The target was an archaeal nucleotidyltransferase domain-containing protein.

Target sequence: MSRDKLHPPALEKFLHEVNKKYSERIDKVILFGSYARGDYTQESDIDLLVVWKGKLLEGWEDLENIAADILVEYGVVISLKIVSPEEYKAMIDLQMPFIQTLEREGVVFG

Starting nanobody, numbered consecutively along the chain: EVQLVESGGGVVQPGGSLRLSCVASRIGYILEFVAWYRQTPGNQRDWLATINYGGSAVYADSVKGRFTVSRDNAKNTVYLQMNSLRPEDTALYYCRDLNRFYWGQGTLVTVSS

Backbone model:
């Protein structure tokens, strides 16, 4: 079994597919949770917040389709939270605890 | 499992007002951060406003001055007060819990002359 756990290959594949298909609709992608902290297990989800510039329902469907392909290929669940840039800014402006967590431990791609 | 339930939608004339309510379906679930959205047929859901537990709120430019979000924490209820309604405000209105990112089922607002 590979010692690299599932995190880098599955996440790298997801980011590659998303950038290939939707780069102009992505403001940023933020990894959080156990994978960002480095304390994940083989059963842990990869937690991502996606700041999506397009229509939210279309973004959810499109990104979940890629996540489903990753689950089939790698056996790893990608757990997506999808927000608009306006909602992301509102979360910052209201100082939500989740935003403090992202600032402390999040890994930004994009 | 928690669902959000919107209510207060209806038919109103232009210039009128409505107040929408958002509650959680499960007893004991506390609404903390709640956003309001709306959606017209064939279009995306547009963000309108977000409120935190303490009652501080932010608004989309399109509704500033006409819509006010508020809450009554004793009733665990979040409100959207909509004033000076226009036909283009006709939509399904949703609340969204931002702790778990769940949606409500929507309540219909129709503004017609």

Every structure and binding effect described here came from computation, not measurement.

## Mutant 1: positions 33 and 58

Changing the nanobody's phenylalanine 33 to leucine and valine 58 to alanine gave a mutant predicted to bind worse than the starting template. In CDR1, Phe33 had rested against the target's Met96 and Pro97, while Val58 in CDR2 had covered its Ala90 and Leu94. Both changes trimmed hydrophobic side chains, and the mutant could not be placed reliably on the target.

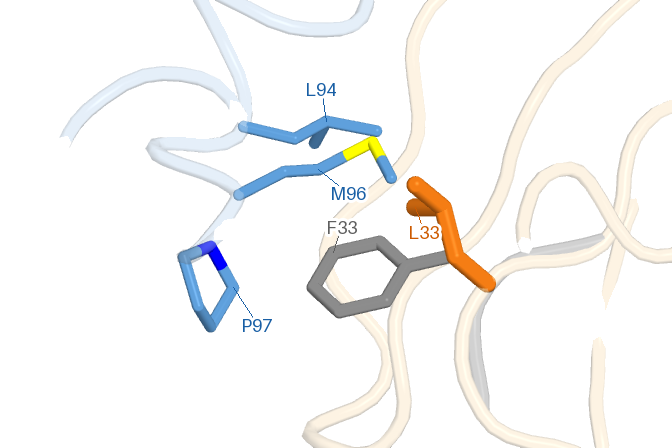
Phenylalanine 33 to leucine, overlaid on the template's pose near Leu94, Met96 and Pro97, with the old side chain gray, the new one orange and target residues blue. In every panel, a dashed line is a polar contact in that particular model; the text counts only contacts that most of the models share.

## Mutant 2: position 33

Phenylalanine 33 to leucine, on its own, had a negative predicted effect. The pose was again uncertain, even with Val58 intact. Leucine is hydrophobic too, but probably lacked the broad, flat face that suited the target's Met96 and Pro97.

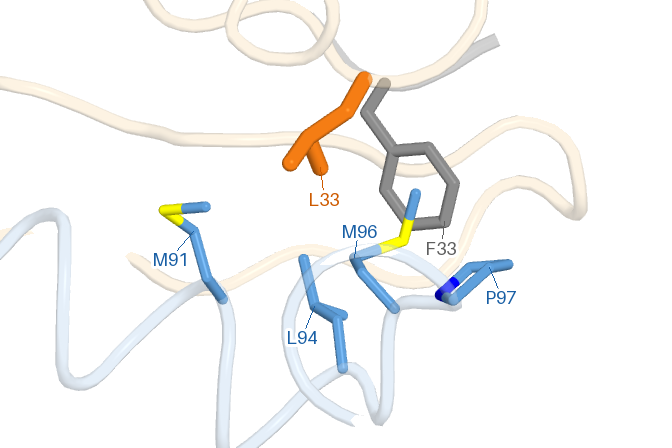
Phenylalanine 33 to leucine, with the target's Met91, Leu94, Met96 and Pro97.

## Mutant 3: positions 33 and 35

With phenylalanine 33 changed to valine and alanine 35 to tyrosine, the nanobody was predicted to bind worse. No dependable pose emerged. The ring at 33 was gone, and a bulky side chain had replaced Ala35, which had only grazed the target's Glu87. Either could have been responsible.

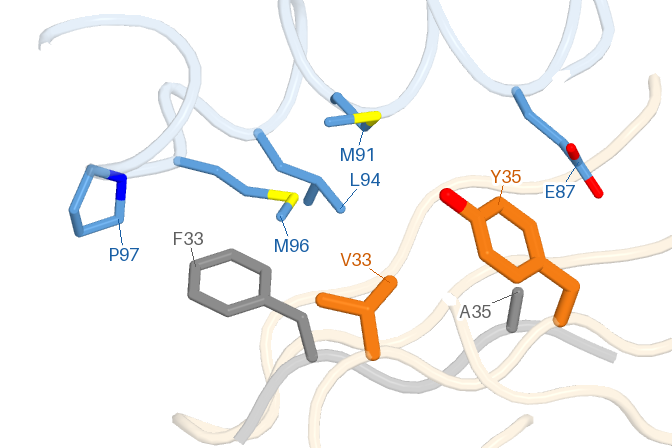
Phenylalanine 33 to valine and alanine 35 to tyrosine, with the target's Glu87, Met91, Leu94, Met96 and Pro97.

## Mutant 4: position 33

For phenylalanine 33 to valine alone, the predicted effect was negative. This change was enough to unsettle the pose without Tyr35. Like leucine, short, branched valine seemed a poor substitute for a ring against the target's Met96 and Pro97.

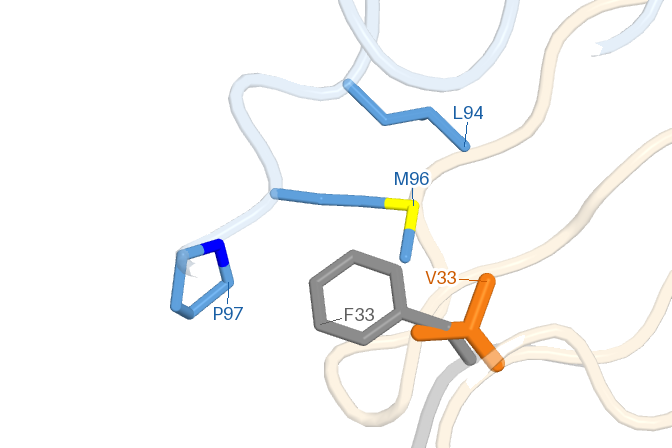
Phenylalanine 33 to valine, with the target's Leu94, Met96 and Pro97.

## Mutant 5: positions 33 and 51

Phenylalanine 33 to tyrosine, together with isoleucine 51 to phenylalanine, left predicted binding about the same. Tyr33 kept the contacts with the target's Met96 and Pro97, supporting the idea that an aromatic ring mattered there. Position 51 in CDR2 only brushed the target's Leu94 with either side chain. The starting design remained the template.

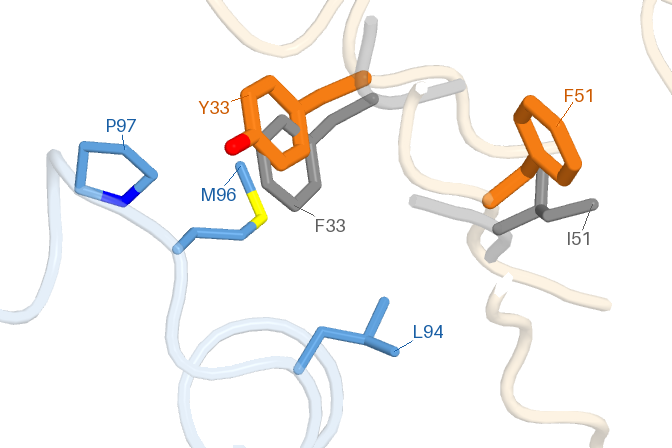
Phenylalanine 33 to tyrosine and isoleucine 51 to phenylalanine, with the target's Leu94, Met96 and Pro97.

## Mutant 6: positions 50 and 52

This mutant changed threonine 50 to arginine and asparagine 52 to tryptophan, and was predicted to bind worse. In CDR2, Thr50 had sat against the target's Leu94, with Asn52 just reaching it. The mutant had no convincing pose, perhaps because two large side chains, one charged, crowded a hydrophobic spot on the target's helix.

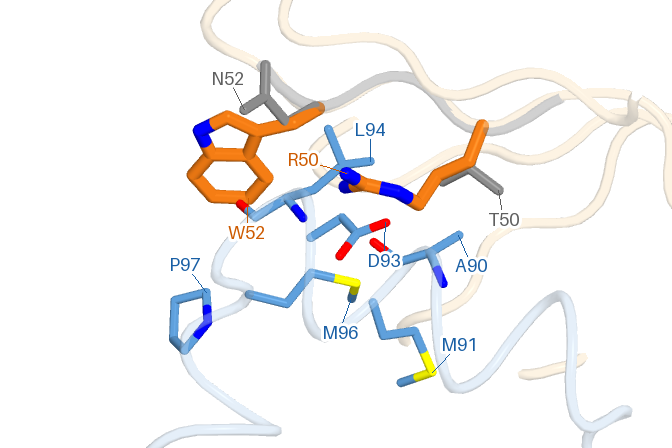
Threonine 50 to arginine and asparagine 52 to tryptophan, overlaid on the template's pose near the target's Ala90, Leu94 and Met96.

## Mutant 7: positions 53 and 101

After changing tyrosine 53 to asparagine and phenylalanine 101 to glutamine, the nanobody was predicted to bind far better. Position 53 in CDR2 made no consistent target contact before or after. In CDR3, Phe101 had lain against the target's Lys81, Val83 and Met91. Gln101 stayed against Lys81 and formed hydrogen bonds to the backbone of Leu80 and Ile82. Elsewhere, the nanobody's Asn99 gained a backbone hydrogen bond to Lys81, and its Phe33 reached the target's Leu94.

Target residues 80 to 83 lie in a strand, and a glutamine amide can pair with exposed backbone groups as a phenyl ring cannot. That made Gln101 the likelier contributor, though it was not tested alone. This mutant became the template.

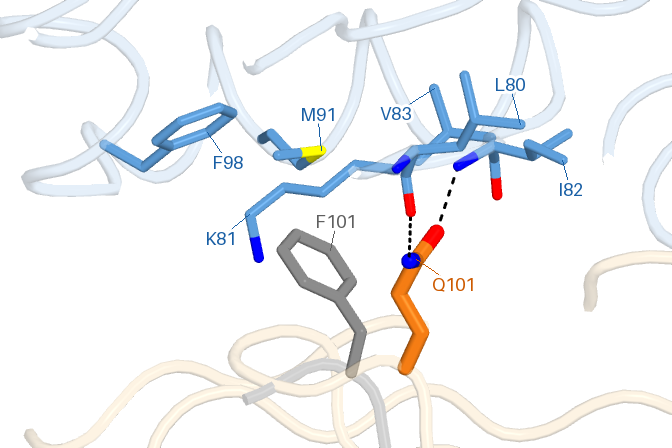
Phenylalanine 101 to glutamine, with the target's Leu80, Lys81, Ile82, Val83 and Met91.

## Mutant 8: positions 99 and 101

The predicted effect of asparagine 99 to glutamate plus glutamine 101 to phenylalanine was negative. Glu99 lost the backbone hydrogen bond to the target's Lys81 and only skimmed Met96. Phe101 leaned on Lys81 and Val83, but the bonds to Leu80 and Ile82 disappeared. Both positions had given up hydrogen bonds to the strand, a plausible reason for the decline.

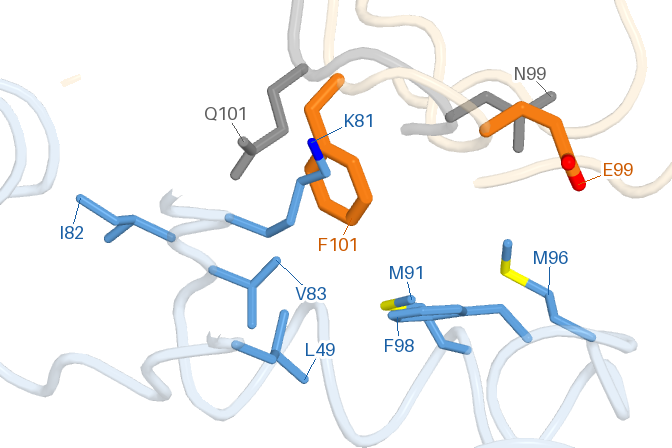
Glutamine 101 to phenylalanine and asparagine 99 to glutamate, with the target's Lys81, Ile82, Val83 and Met96.

## Mutant 9: positions 33 and 96

Combining phenylalanine 33 to leucine with arginine 96 to phenylalanine produced a mutant predicted to bind far worse. Its placement was uncertain. Besides losing the ring at 33, it lost CDR3's Arg96, which had donated a hydrogen bond to the backbone of the target's Ile82. A phenylalanine side chain cannot do that, but Leu33 had already been unfavorable alone, so the arginine's share was unclear.

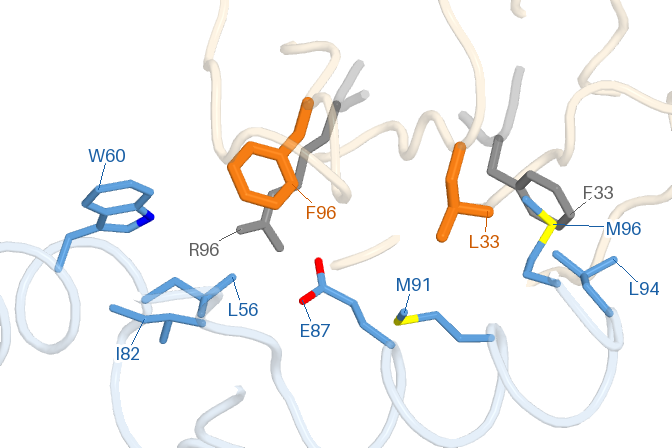
Phenylalanine 33 to leucine and arginine 96 to phenylalanine, with the target's Ile82, Glu87, Leu94 and Met96.

## Mutant 10: position 98

Leucine 98 to proline was predicted to make the nanobody bind better. In CDR3, Leu98 had touched the target's Glu87 and Met96, and proline kept only Met96. The wider interface shifted: the nanobody's Gln39 met the target's Leu57, Trp47 met Glu87, and Asp61 gained a backbone hydrogen bond to Glu86. Meanwhile, its Phe33 left the target's Leu94, Tyr37 left Leu56, and Arg96 lost its bond to Ile82.

These trades did not clearly explain the gain. Proline restricts the backbone and may have held CDR3 in a useful shape. The change joined the template.

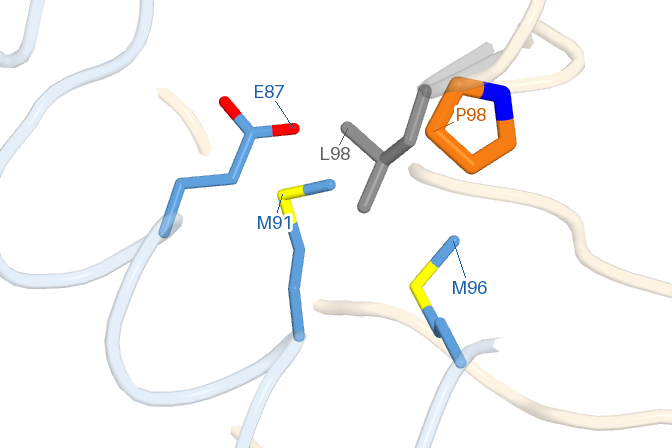
Leucine 98 to proline, with the target's Glu87, Met91 and Met96.

## Mutant 11: positions 33 and 98

With phenylalanine 33 to tyrosine and proline 98 to leucine, the predicted effect was strongly negative. Tyr33 still lay against the target's Met96 and Pro97, while Leu98 touched Glu87 instead of Met96. The contacts gained with proline vanished, although the nanobody's Arg96 recovered its bond to the target's Ile82 and made a salt bridge with Glu87. Since Tyr33 had seemed tolerated earlier, losing proline was the stronger suspect, though tyrosine could have contributed.

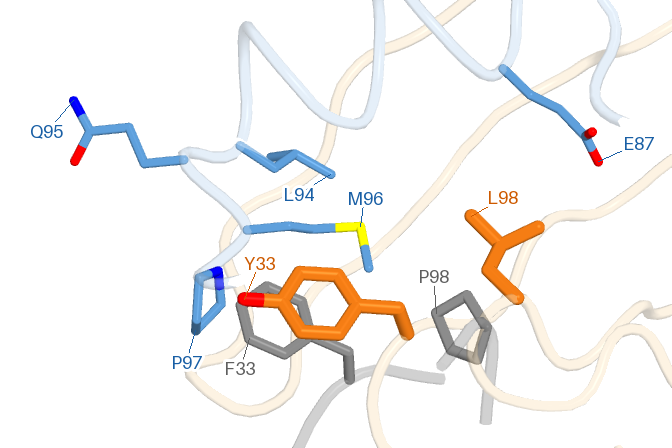
Phenylalanine 33 to tyrosine and proline 98 to leucine, with the target's Glu87, Leu94, Met96 and Pro97.

## Mutant 12: positions 58 and 98

A mutant changing valine 58 to tryptophan and proline 98 to glutamate was predicted to bind far worse. It had no trustworthy pose. Tryptophan may have been too large for valine's place against the target's Ala90 and Leu94, while glutamate removed proline's constraint and put a negative charge near the target's Glu87. The two effects could not be separated.

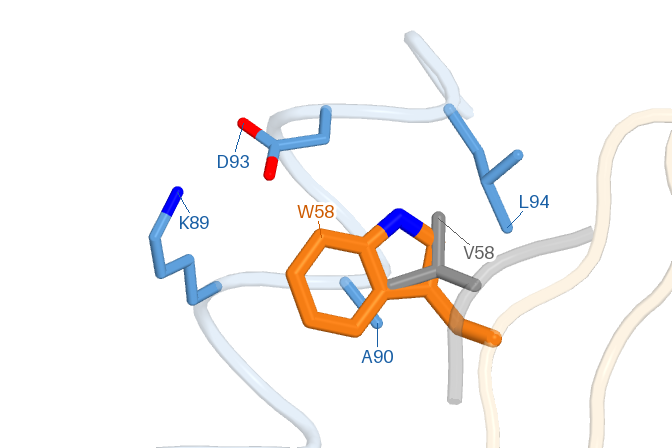
Valine 58 to tryptophan, with the target's Lys89, Ala90, Asp93 and Leu94.

## Mutant 13: position 52

Changing asparagine 52 to glycine had a negative predicted effect. Asparagine's faint contact with the target's Leu94 disappeared, as did the distant hydrogen bond from the nanobody's Gln101 to the target's Leu80. Glycine may have loosened CDR2, since so slight a local contact hardly accounted for the result.

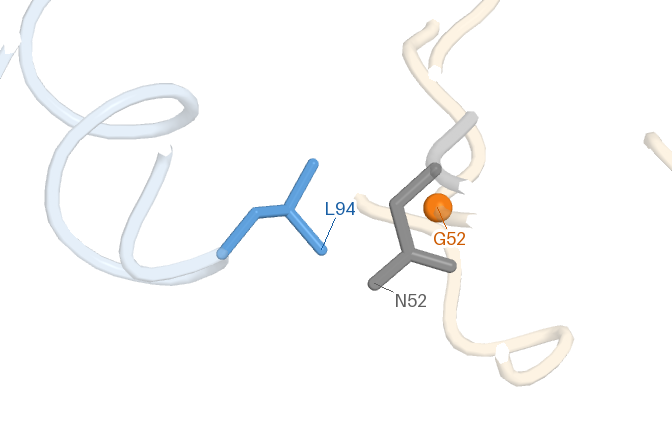
Asparagine 52 to glycine, with the target's Leu94.

## Mutant 14: position 57

With alanine 57 changed to tyrosine, the nanobody was predicted to bind far worse. Either side chain at this CDR2 position only grazed the target's Leu94, so the local contacts offered no explanation. Farther away, framework residues Gln39 and Arg45 lost touch with the target's Leu57, hinting that the added bulk altered how the nanobody sat.

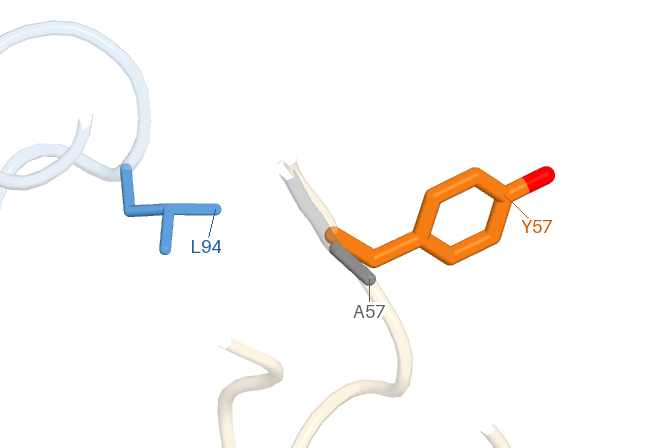
Alanine 57 to tyrosine, with the target's Leu94.

## Mutant 15: positions 35 and 56

Alanine 35 to glycine, paired with serine 56 to proline, was predicted to make binding far worse. The original residues had been only marginally in contact with the target's Glu87 and Leu94, respectively, yet the mutant could not be positioned with confidence. Glycine frees the backbone and proline constrains it, so either might have distorted the binding surface.

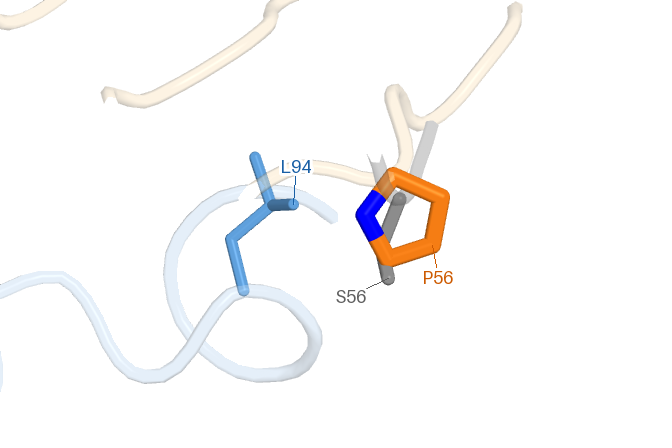
Serine 56 to proline, with the target's Leu94.

## Mutant 16: positions 54 and 99

For glycine 54 to glutamate and asparagine 99 to leucine, the predicted effect was positive. Position 54 in CDR2 had no lasting target contact in either form. Asn99, in this template, only brushed the target's Lys81, Met96 and Phe98. Leu99 nestled against Met96 and Phe98 and restored the backbone hydrogen bond to Lys81. A hydrophobic side chain plausibly suited that patch, although Glu54 could also have helped.

Elsewhere, the nanobody's Tyr37 touched the target's Leu56 and hydrogen-bonded to Ser84, and Asn52 settled against Leu94. The Gln39, Trp47 and Asp61 contacts that had arrived with Pro98 were lost. Both changes entered the template.

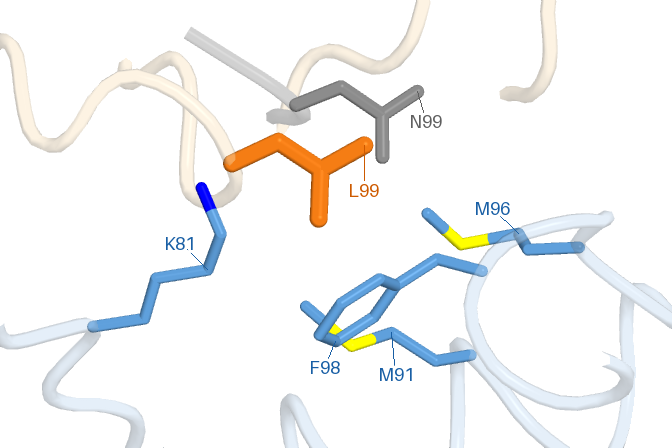
Asparagine 99 to leucine, with the target's Lys81, Met91, Met96 and Phe98.

## Mutant 17: positions 56 and 101

Changing serine 56 to isoleucine and glutamine 101 to tyrosine gave a mutant predicted to bind far worse. Ile56 made fuller contact with the target's Leu94 than serine had. Gln101, however, had touched the target's Trp60, Lys81 and Ile82 and hydrogen-bonded to the Ile82 backbone, and tyrosine kept only Trp60. The nanobody's Tyr37 also lost its bond to the target's Ser84. Losing hold of the strand was a likely cause, though neither change was isolated.

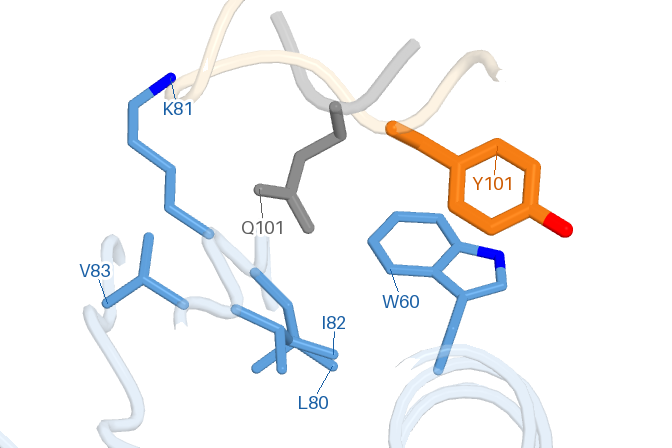
Glutamine 101 to tyrosine, with the target's Trp60, Leu80, Lys81, Ile82 and Val83.

## What the predictions favored

The best design was mutant 16, predicted to bind far better than the start, with a confidently modelled interface. It carried tyrosine 53 to asparagine, glycine 54 to glutamate, leucine 98 to proline, asparagine 99 to leucine and phenylalanine 101 to glutamine.

Final sequence: EVQLVESGGGVVQPGGSLRLSCVASRIGYILEFVAWYRQTPGNQRDWLATINNEGSAVYADSVKGRFTVSRDNAKNTVYLQMNSLRPEDTALYYCRDPLRQYWGQGTLVTVSS

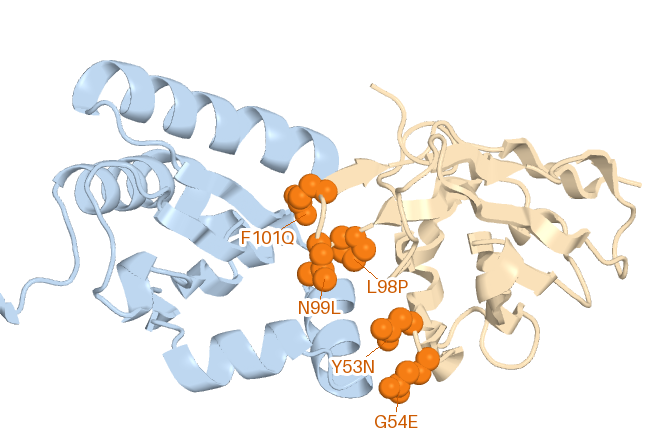
The final complex, with the target pale blue, the nanobody pale orange and side chains that differ from the start as orange spheres.

The predictions favored a CDR3 that hydrogen-bonded to the target's strand: Gln101 and Arg96 to the Ile82 backbone, and the backbone of Leu99 to Lys81. Arg96 also formed a salt bridge with the target's Glu87. Alongside these, they favored proline at 98, against the target's Met91, and a hydrophobic side chain at 99, against Met96 and Phe98. Of the retained changes, only proline was tested alone.

The target's Met96 and Pro97 appeared to want an aromatic ring at nanobody position 33, while its Ala90 and Leu94 were covered by the modestly sized Thr50, Asn52 and Val58. The framework completed the interface, with Tyr37 hydrogen-bonding to the target's Ser84 and Glu87, Trp47 against Glu86 and Ala90, and Gln44, Arg45 and Trp103 along the target's Lys55 to Leu57.

The clearest things to avoid in the nanobody were leucine or valine at 33, glycine at 52 and tyrosine at 57. On evidence from paired changes only, the predictions also disfavored aromatic rings at 96 or 101, giving up Pro98, and bulky side chains at 50, 52 or 58, facing the target's Leu94.